# An antibody Fv against a Sphingomonas DUF7079 protein

The binder covers a surface of helices and loops on a DUF7079 domain-containing protein from Sphingomonas, where tryptophans lie among arginines and acidic residues. All structures and binding outcomes here are computational predictions, not measurements.

Target: MTSRWDEARIARRLPLWIALADLFLDTDAMLQVPHVAHRIVEGGYDLADAEAALRWEVRPAFYFNLLDIAGEWAGWHPDFVRERIIEVAARGWEHRLVVGRRRFMPDRAWRAVVAEVERLRTLG

Starting Fv: VH: QVKLVQSGAEVKKPGASVKVSCKASGYSFTAYGIAWVRQAPGQGLEWIGEIFPYDDQTNYAQKFQGRATMTADTSTSTVYMELSSLRSEDTAVYYCARLNDDGIGLGVWGQGTTVTVSS VL: DIQMTQSPSSLSASVGDRVTITCQASQDIDEGLNWYQQKPGKAPKLLIYYADDLESGVPSRFSGSGSGTDYTFTISSLQPEDIATYYCQQVNKLPVTFGGGTKVEIK

Folding the sequences together gives this model.
Amino acid sequence: MTSRWDEARIARRLPLWIALADLFLDTDAMLQVPHVAHRIVEGGYDLADAEAALRWEVRPAFYFNLLDIAGEWAGWHPDFVRERIIEVAARGWEHRLVVGRRRFMPDRAWRAVVAEVERLRTLG
Amino acid sequence: QVKLVQSGAEVKKPGASVKVSCKASGYSFTAYGIAWVRQAPGQGLEWIGEIFPYDDQTNYAQKFQGRATMTADTSTSTVYMELSSLRSEDTAVYYCARLNDDGIGLGVWGQGTTVTVSS
Amino acid sequence: DIQMTQSPSSLSASVGDRVTITCQASQDIDEGLNWYQQKPGKAPKLLIYYADDLESGVPSRFSGSGSGTDYTFTISSLQPEDIATYYCQQVNKLPVTFGGGTKVEIK
Repeated sequence: MTSRWDEARIARRLPLWIALADLFLDTDAMLQVPHVAHRIVEGGYDLADAEAALRWEVRPAFYFNLLDIAGEWAGWHPDFVRERIIEVAARGWEHRLVVGRRRFMPDRAWRAVVAEVERLRTLG
Repeated sequence: QVKLVQSGAEVKKPGASVKVSCKASGYSFTAYGIAWVRQAPGQGLEWIGEIFPYDDQTNYAQKFQGRATMTADTSTSTVYMELSSLRSEDTAVYYCARLNDDGIGLGVWGQGTTVTVSS
Repeated sequence: DIQMTQSPSSLSASVGDRVTITCQASQDIDEGLNWYQQKPGKAPKLLIYYADDLESGVPSRFSGSGSGTDYTFTISSLQPEDIATYYCQQVNKLPVTFGGGTKVEIK
């Protein structure tokens, strides 16, 4: 794909990837909202950048779990998240276009995450 | 509300270039792609290409490869489309439109920019 | 490139009529097909995406169906405000291509 992901960039982004990947667990994604929002706040991630990460980095790698009747529901191992996202990034824009056709954006949960991040940042 | 605002009408001579801007607001600029579509007077829609501001990936229709150049400026949330070596056949209304995340349809459109190429 | 053959090029119908427009792709597009409405002097408006999903805010009299290479757009009861040109668009394979359009008029 690109040289976008060197080790330093991966280390900074991995906590965000792990949190966002939980929106694709085979369970109610709304249950993930509080901890995903806390991870975004704790890591100091920009919401616009986090939405781009969800759409172009995490969703292409994890949408498959929503297709599986008995998919992962408990959580993702950090090494798996790292390796899966890097592997899928190498597949390029054809893969992202195929995923975009498939309606696997967790919009309701993501809007709730955004609202919670905004709430937490106002209190802080 | 998601909004795309384009630059104003242009009149050009054959052989010149034109650069149309498309300023986005109301959404995460790098989370969505922008397509360019044109429509000659009385004609149908013609896809020129698309740009993804996330990493500046572009895709062009073969007809425009080498003549069209799309760029994105994240600091101003603006996409540009430049078309070079203009001919009278390039006279059209040029639209920018944002790609949806489902079905990658063009869910939000700019108002259009009329480009007239005449001697 | 995938060619999109849209039929008819124009039609005239009465208020309340069922209107049907078809698009045929030159190869399988796996439901990667969208429908747009364009009124004179205005930008196109997305009505239907992924062959049969209605865009938010679009009246339920509009629908789409189809698979493979053959797709259909239907207005169940034509209204005066539906006078427009309608376009299909395939997004399954680059370059993205549009059908030639169908101009819909009221008798």

Numbering runs sequentially along each chain.

## CDR-H2 and CDR-H3

Q: Does heavy-chain D55E make the association less stable?

A: Yes, it is predicted to be much less stable. This CDR-H2 aspartate only grazes target M1, R4 and R96, while glutamate rests against target R4 and forms a salt bridge with R9. These added contacts do not explain the loss.

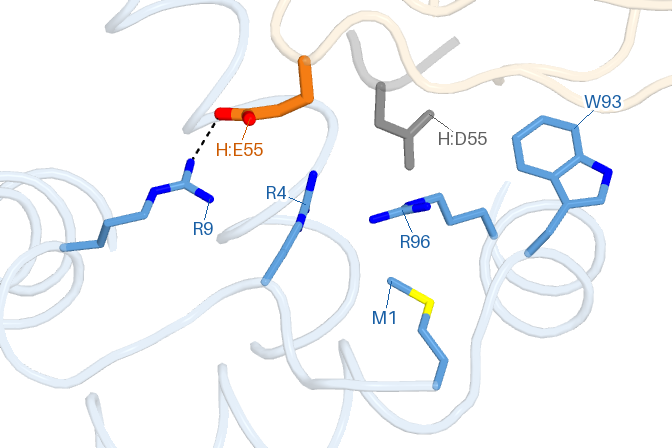
Heavy-chain D55E near target R4, R9 and R96, with the old side chain gray, the new one orange and target residues blue. Here and below, any dashes link polar atoms that lie close in one sampled model; some don't hold up in repeat predictions, and the text doesn't count them.

Q: Relative to the current lead, still the starting Fv, is heavy-chain D101T/light-chain Y50D tighter or looser?

A: Neither; predicted affinity is similar. In CDR-H3, threonine gives up a salt bridge to target R55, avoids repulsion from target D107, and contacts R55 and M105. In CDR-L2, aspartate trades tyrosine's packing against target R101 and R103 for a salt bridge to R103. Gains and losses may cancel.

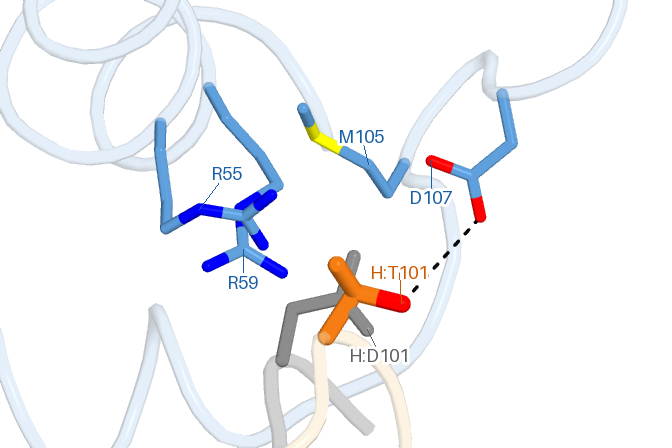
Heavy-chain D101T near target R55, M105 and D107.

Q: What would you expect heavy-chain D102L to do to binding strength?

A: Probably nothing. The CDR-H3 aspartate lies against target R103, whereas leucine only brushes target R59, G100 and M105. The acid appears dispensable in this setting.

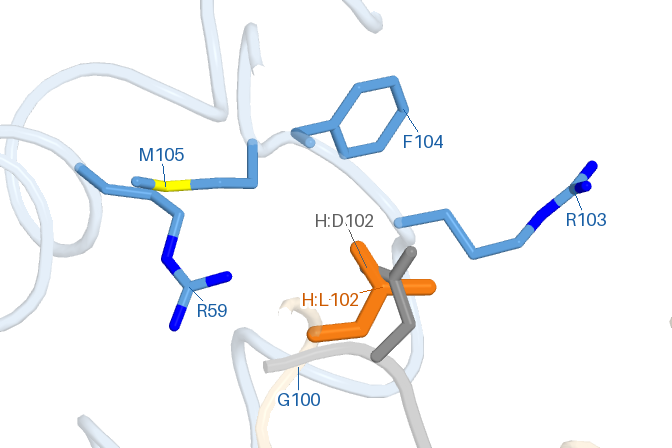
Heavy-chain D102L near target R59, G100, R103 and M105.

## Aspartates facing target arginines

Q: Does light-chain D30K destabilize the complex?

A: Yes, greatly, according to the prediction. The CDR-L1 aspartate pairs with target R102, and with lysine the Fv cannot be placed reliably. Putting a positive charge opposite arginine is a plausible cause.

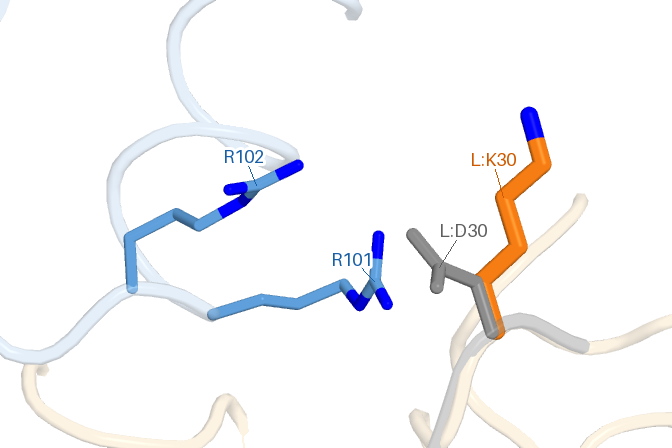
Light-chain D30K, overlaid on the lead's pose, near target R101 and R102.

Q: Is the light-chain D53Y variant a tighter or a looser binder?

A: It is computed to be far looser. Tyrosine removes a CDR-L2 salt bridge to target R103, and no dependable binding arrangement emerges. Either lost charge or added bulk could be responsible.

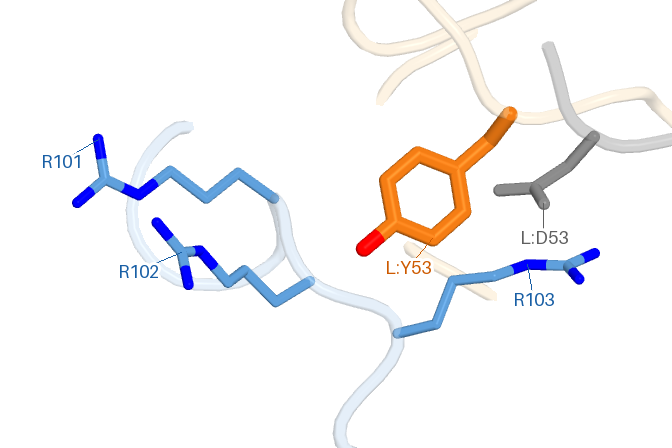
Light-chain D53Y near target R101, R102 and R103.

Q: How would you expect heavy-chain D101G to affect binding?

A: It probably strengthens it, and this variant becomes the current lead. The salt bridge to target R55 gives way to a backbone hydrogen bond, and heavy-chain Y32 loses its hydrogen bond to that arginine. Removing the acid near target D107 may help, but the threonine variant also does that, with no net gain. Glycine's flexibility may therefore matter, or the light-chain change paired with threonine may mask a benefit.

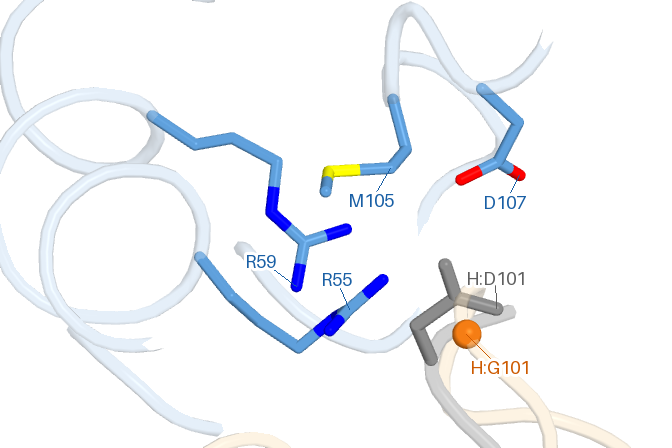
Heavy-chain D101G near target R55, R59 and D107.

## CDR-H1, CDR-H2 and the light-chain loops

Q: Does heavy-chain A31H make the association less stable?

A: Yes, modelled stability falls sharply. This CDR-H1 alanine nestles against target E51 and A52 while its backbone hydrogen-bonds to target R55 and W56. Histidine leaves the docking uncertain, perhaps because a ring cannot fit where the backbone approaches so closely.

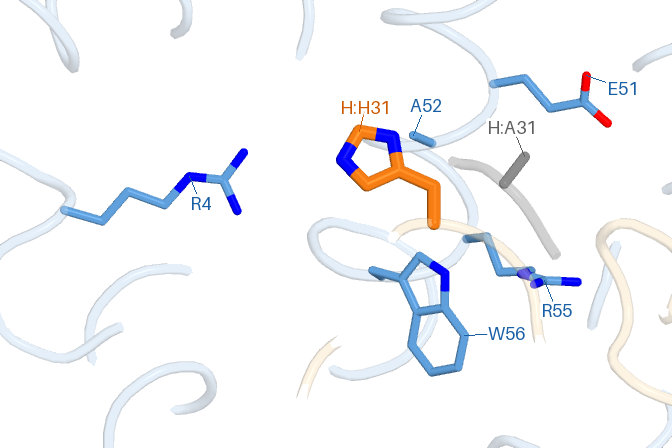
Heavy-chain A31H near target E51, A52, R55 and W56.

Q: Made in the current lead, is heavy-chain D55E tighter or looser?

A: Looser, by prediction. The aspartate now forms a salt bridge with target R96. Glutamate keeps it and adds another with target R4, so again the contacts offer little explanation, although heavy-chain N59 loses its contact with target W93.

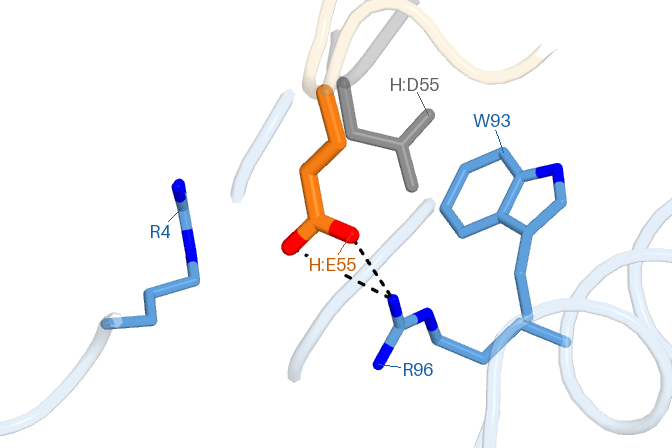
Heavy-chain D55E near target R4, W93 and R96.

Q: What might heavy-chain Q57E/light-chain Y50F do to binding?

A: Probably weaken it greatly. In CDR-H2, glutamate lies against target W93 as glutamine does. Phenylalanine meets target R103, where the lead's tyrosine has no steady contact, and light-chain V91 loses its backbone hydrogen bond to target R101. A charge against tryptophan may be costly, but neither change is tested alone.

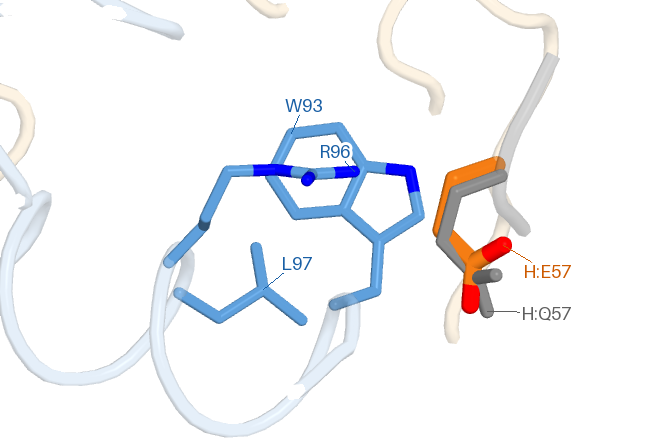
Heavy-chain Q57E near target W93, R96 and L97.

Q: Does heavy-chain Q57F/light-chain G32N destabilize the complex?

A: No, it is predicted to become more stable, and both changes join the current lead. Phenylalanine replaces glutamine against target W93, which heavy-chain F52 and Y54 now also contact. In CDR-L1, asparagine reaches target R101, where glycine has no steady contact.

Heavy-chain Y32 regains its hydrogen bond to target R55, while heavy-chain E50 loses a salt bridge to target R101 and heavy-chain N59 leaves W93. An aromatic cluster plausibly suits tryptophan's broad ring, though the credit cannot be divided between the changes.

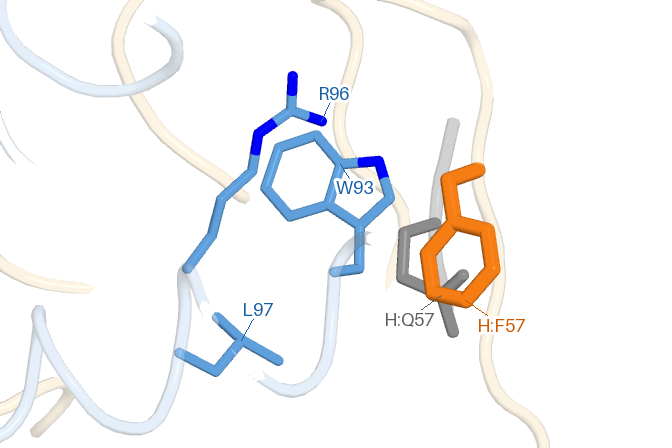
Heavy-chain Q57F near target W93, R96 and L97.

Q: Is heavy-chain A31Y tighter or looser than the current lead?

A: Far looser in the model. Alanine's close fit against target E51 and A52 gives way to an uncertain placement of the Fv. As with histidine, the ring is probably too large.

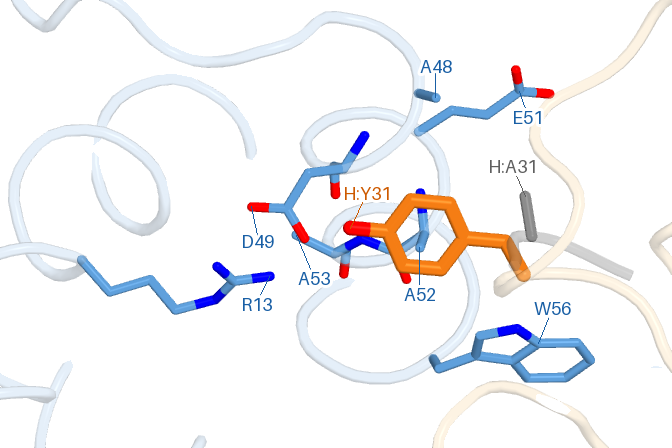
Heavy-chain A31Y, overlaid on the lead's pose, near target E51, A52 and W56.

Q: What effect, if any, would you expect from heavy-chain Y32L?

A: Probably much weaker binding. This CDR-H1 tyrosine lies along target R55 and hydrogen-bonds to both E51 and R55. The variant has no reliable modelled position, possibly because leucine offers neither a flat ring nor a hydroxyl.

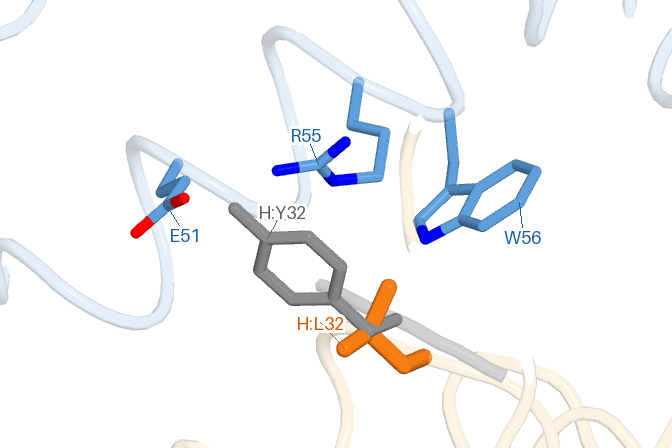
Heavy-chain Y32L near target E51, R55 and W56.

Q: Does heavy-chain A31Y/F57E make the association less stable?

A: Yes, predicted stability drops steeply. The variant replaces the alanine beside target E51 and A52 and the ring against target W93, and its docking is unresolved. A31Y alone causes a large loss, so this says little about F57E.

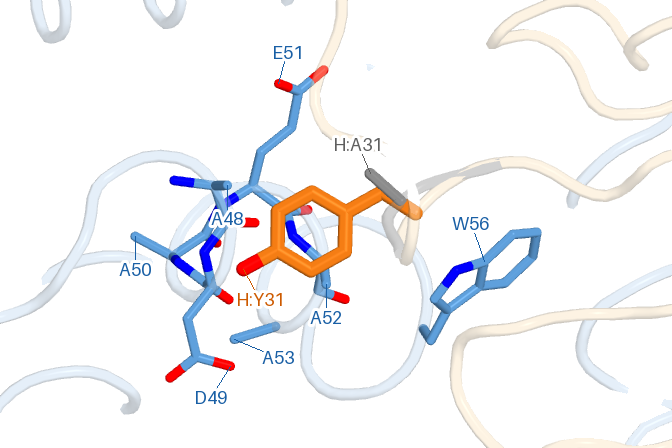
Heavy-chain A31Y, overlaid on the lead's pose, near target A48, E51, A52 and W56.

Q: Does heavy-chain D55T give a tighter or a looser binder?

A: A much looser one is predicted. Both residues touch and hydrogen-bond to target W93, but other contacts shift. Heavy-chain F52 leaves W93, and heavy-chain S28 and G101 lose hydrogen bonds to target E51 and R59, respectively. There are also gains, including a salt bridge from heavy-chain E50 to target R101, so the cause is unclear.

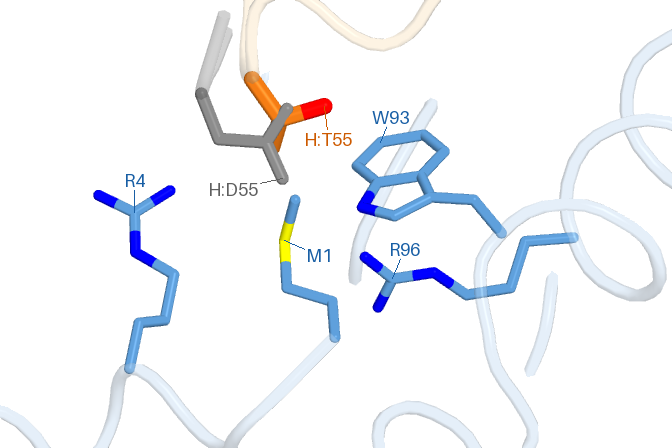
Heavy-chain D55T near target R4, W93 and R96.

## CDR-L2 and the patch around target W93

Q: What would you expect light-chain L54K to do to binding?

A: Probably nothing, and the lead keeps leucine. Neither side chain makes a lasting target contact, which likely explains the tolerance at this CDR-L2 position.

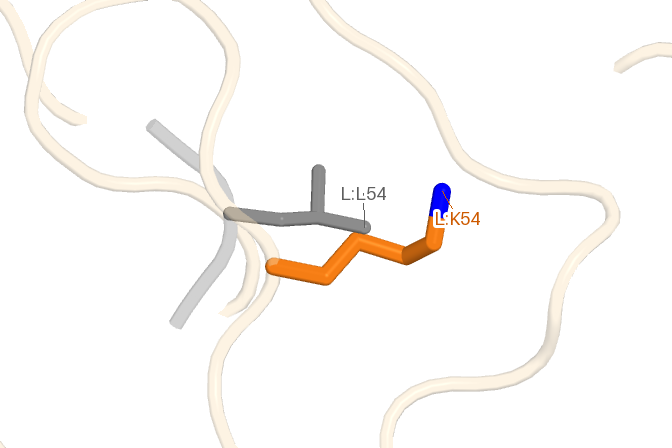
Light-chain L54K, with no target residue close enough to draw.

Q: Does light-chain D53N destabilize the complex?

A: No, computed stability is about the same, and the lead keeps aspartate. A hydrogen bond replaces the salt bridge to target R103, while heavy-chain D102 loses contact with target M105. Alongside D53Y, this suggests that a small polar side chain matters more than charge.

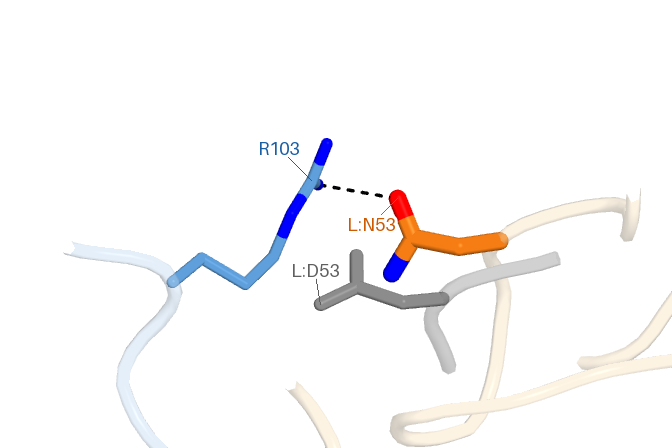
Light-chain D53N beside target R103.

Q: Is heavy-chain F57V tighter or looser than the current lead?

A: It is predicted to be far looser. Valine still touches target W93, but heavy-chain Y54 and D55 lose their contacts with it. The larger ring may hold this part of the interface together.

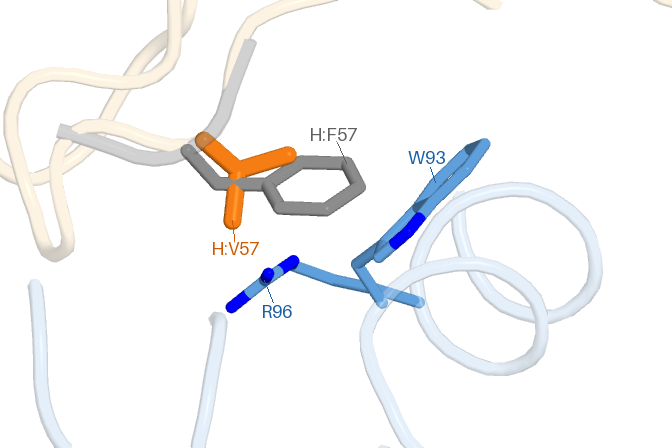
Heavy-chain F57V near target W93 and R96.

## The whole interface

The best design carries heavy-chain Q57F/D101G and light-chain G32N. It is predicted to bind far better than the starting Fv, with a confidently modelled interface.

Final Fv: VH: QVKLVQSGAEVKKPGASVKVSCKASGYSFTAYGIAWVRQAPGQGLEWIGEIFPYDDFTNYAQKFQGRATMTADTSTSTVYMELSSLRSEDTAVYYCARLNGDGIGLGVWGQGTTVTVSS VL: DIQMTQSPSSLSASVGDRVTITCQASQDIDENLNWYQQKPGKAPKLLIYYADDLESGVPSRFSGSGSGTDYTFTISSLQPEDIATYYCQQVNKLPVTFGGGTKVEIK

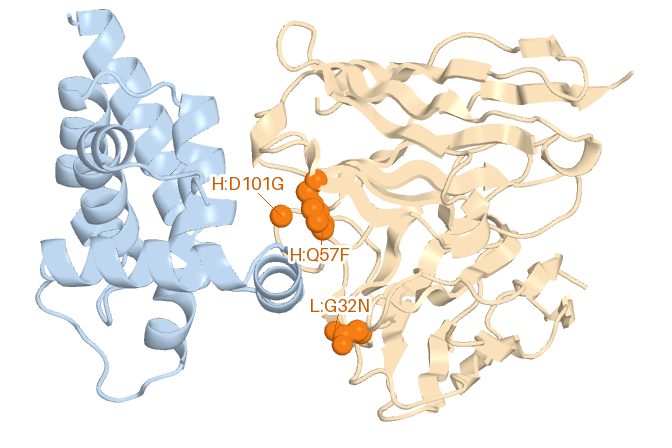
The final complex, with the target pale blue, the binder pale orange and side chains that differ from the start as orange spheres.

In CDR-H1, the predictions favor small heavy-chain A31 and aromatic, hydrogen-bonding Y32 against the target helix bearing E51 and R55. In CDR-H2, they favor the rings of heavy-chain F52, Y54 and F57 around target W93, with aspartate at heavy-chain 55. In CDR-H3, they prefer glycine at 101, whose backbone bonds to target R59 in the final model.

Facing target R101 to R103, they favor keeping light-chain D30 and a small polar residue at light-chain 53. Light-chain N32 contacts target R101, though its separate contribution is unknown.

The predictions argue against rings at heavy-chain 31, leucine at 32, glutamate or threonine at 55 and valine at 57, and against lysine at light-chain 30 or tyrosine at light-chain 53.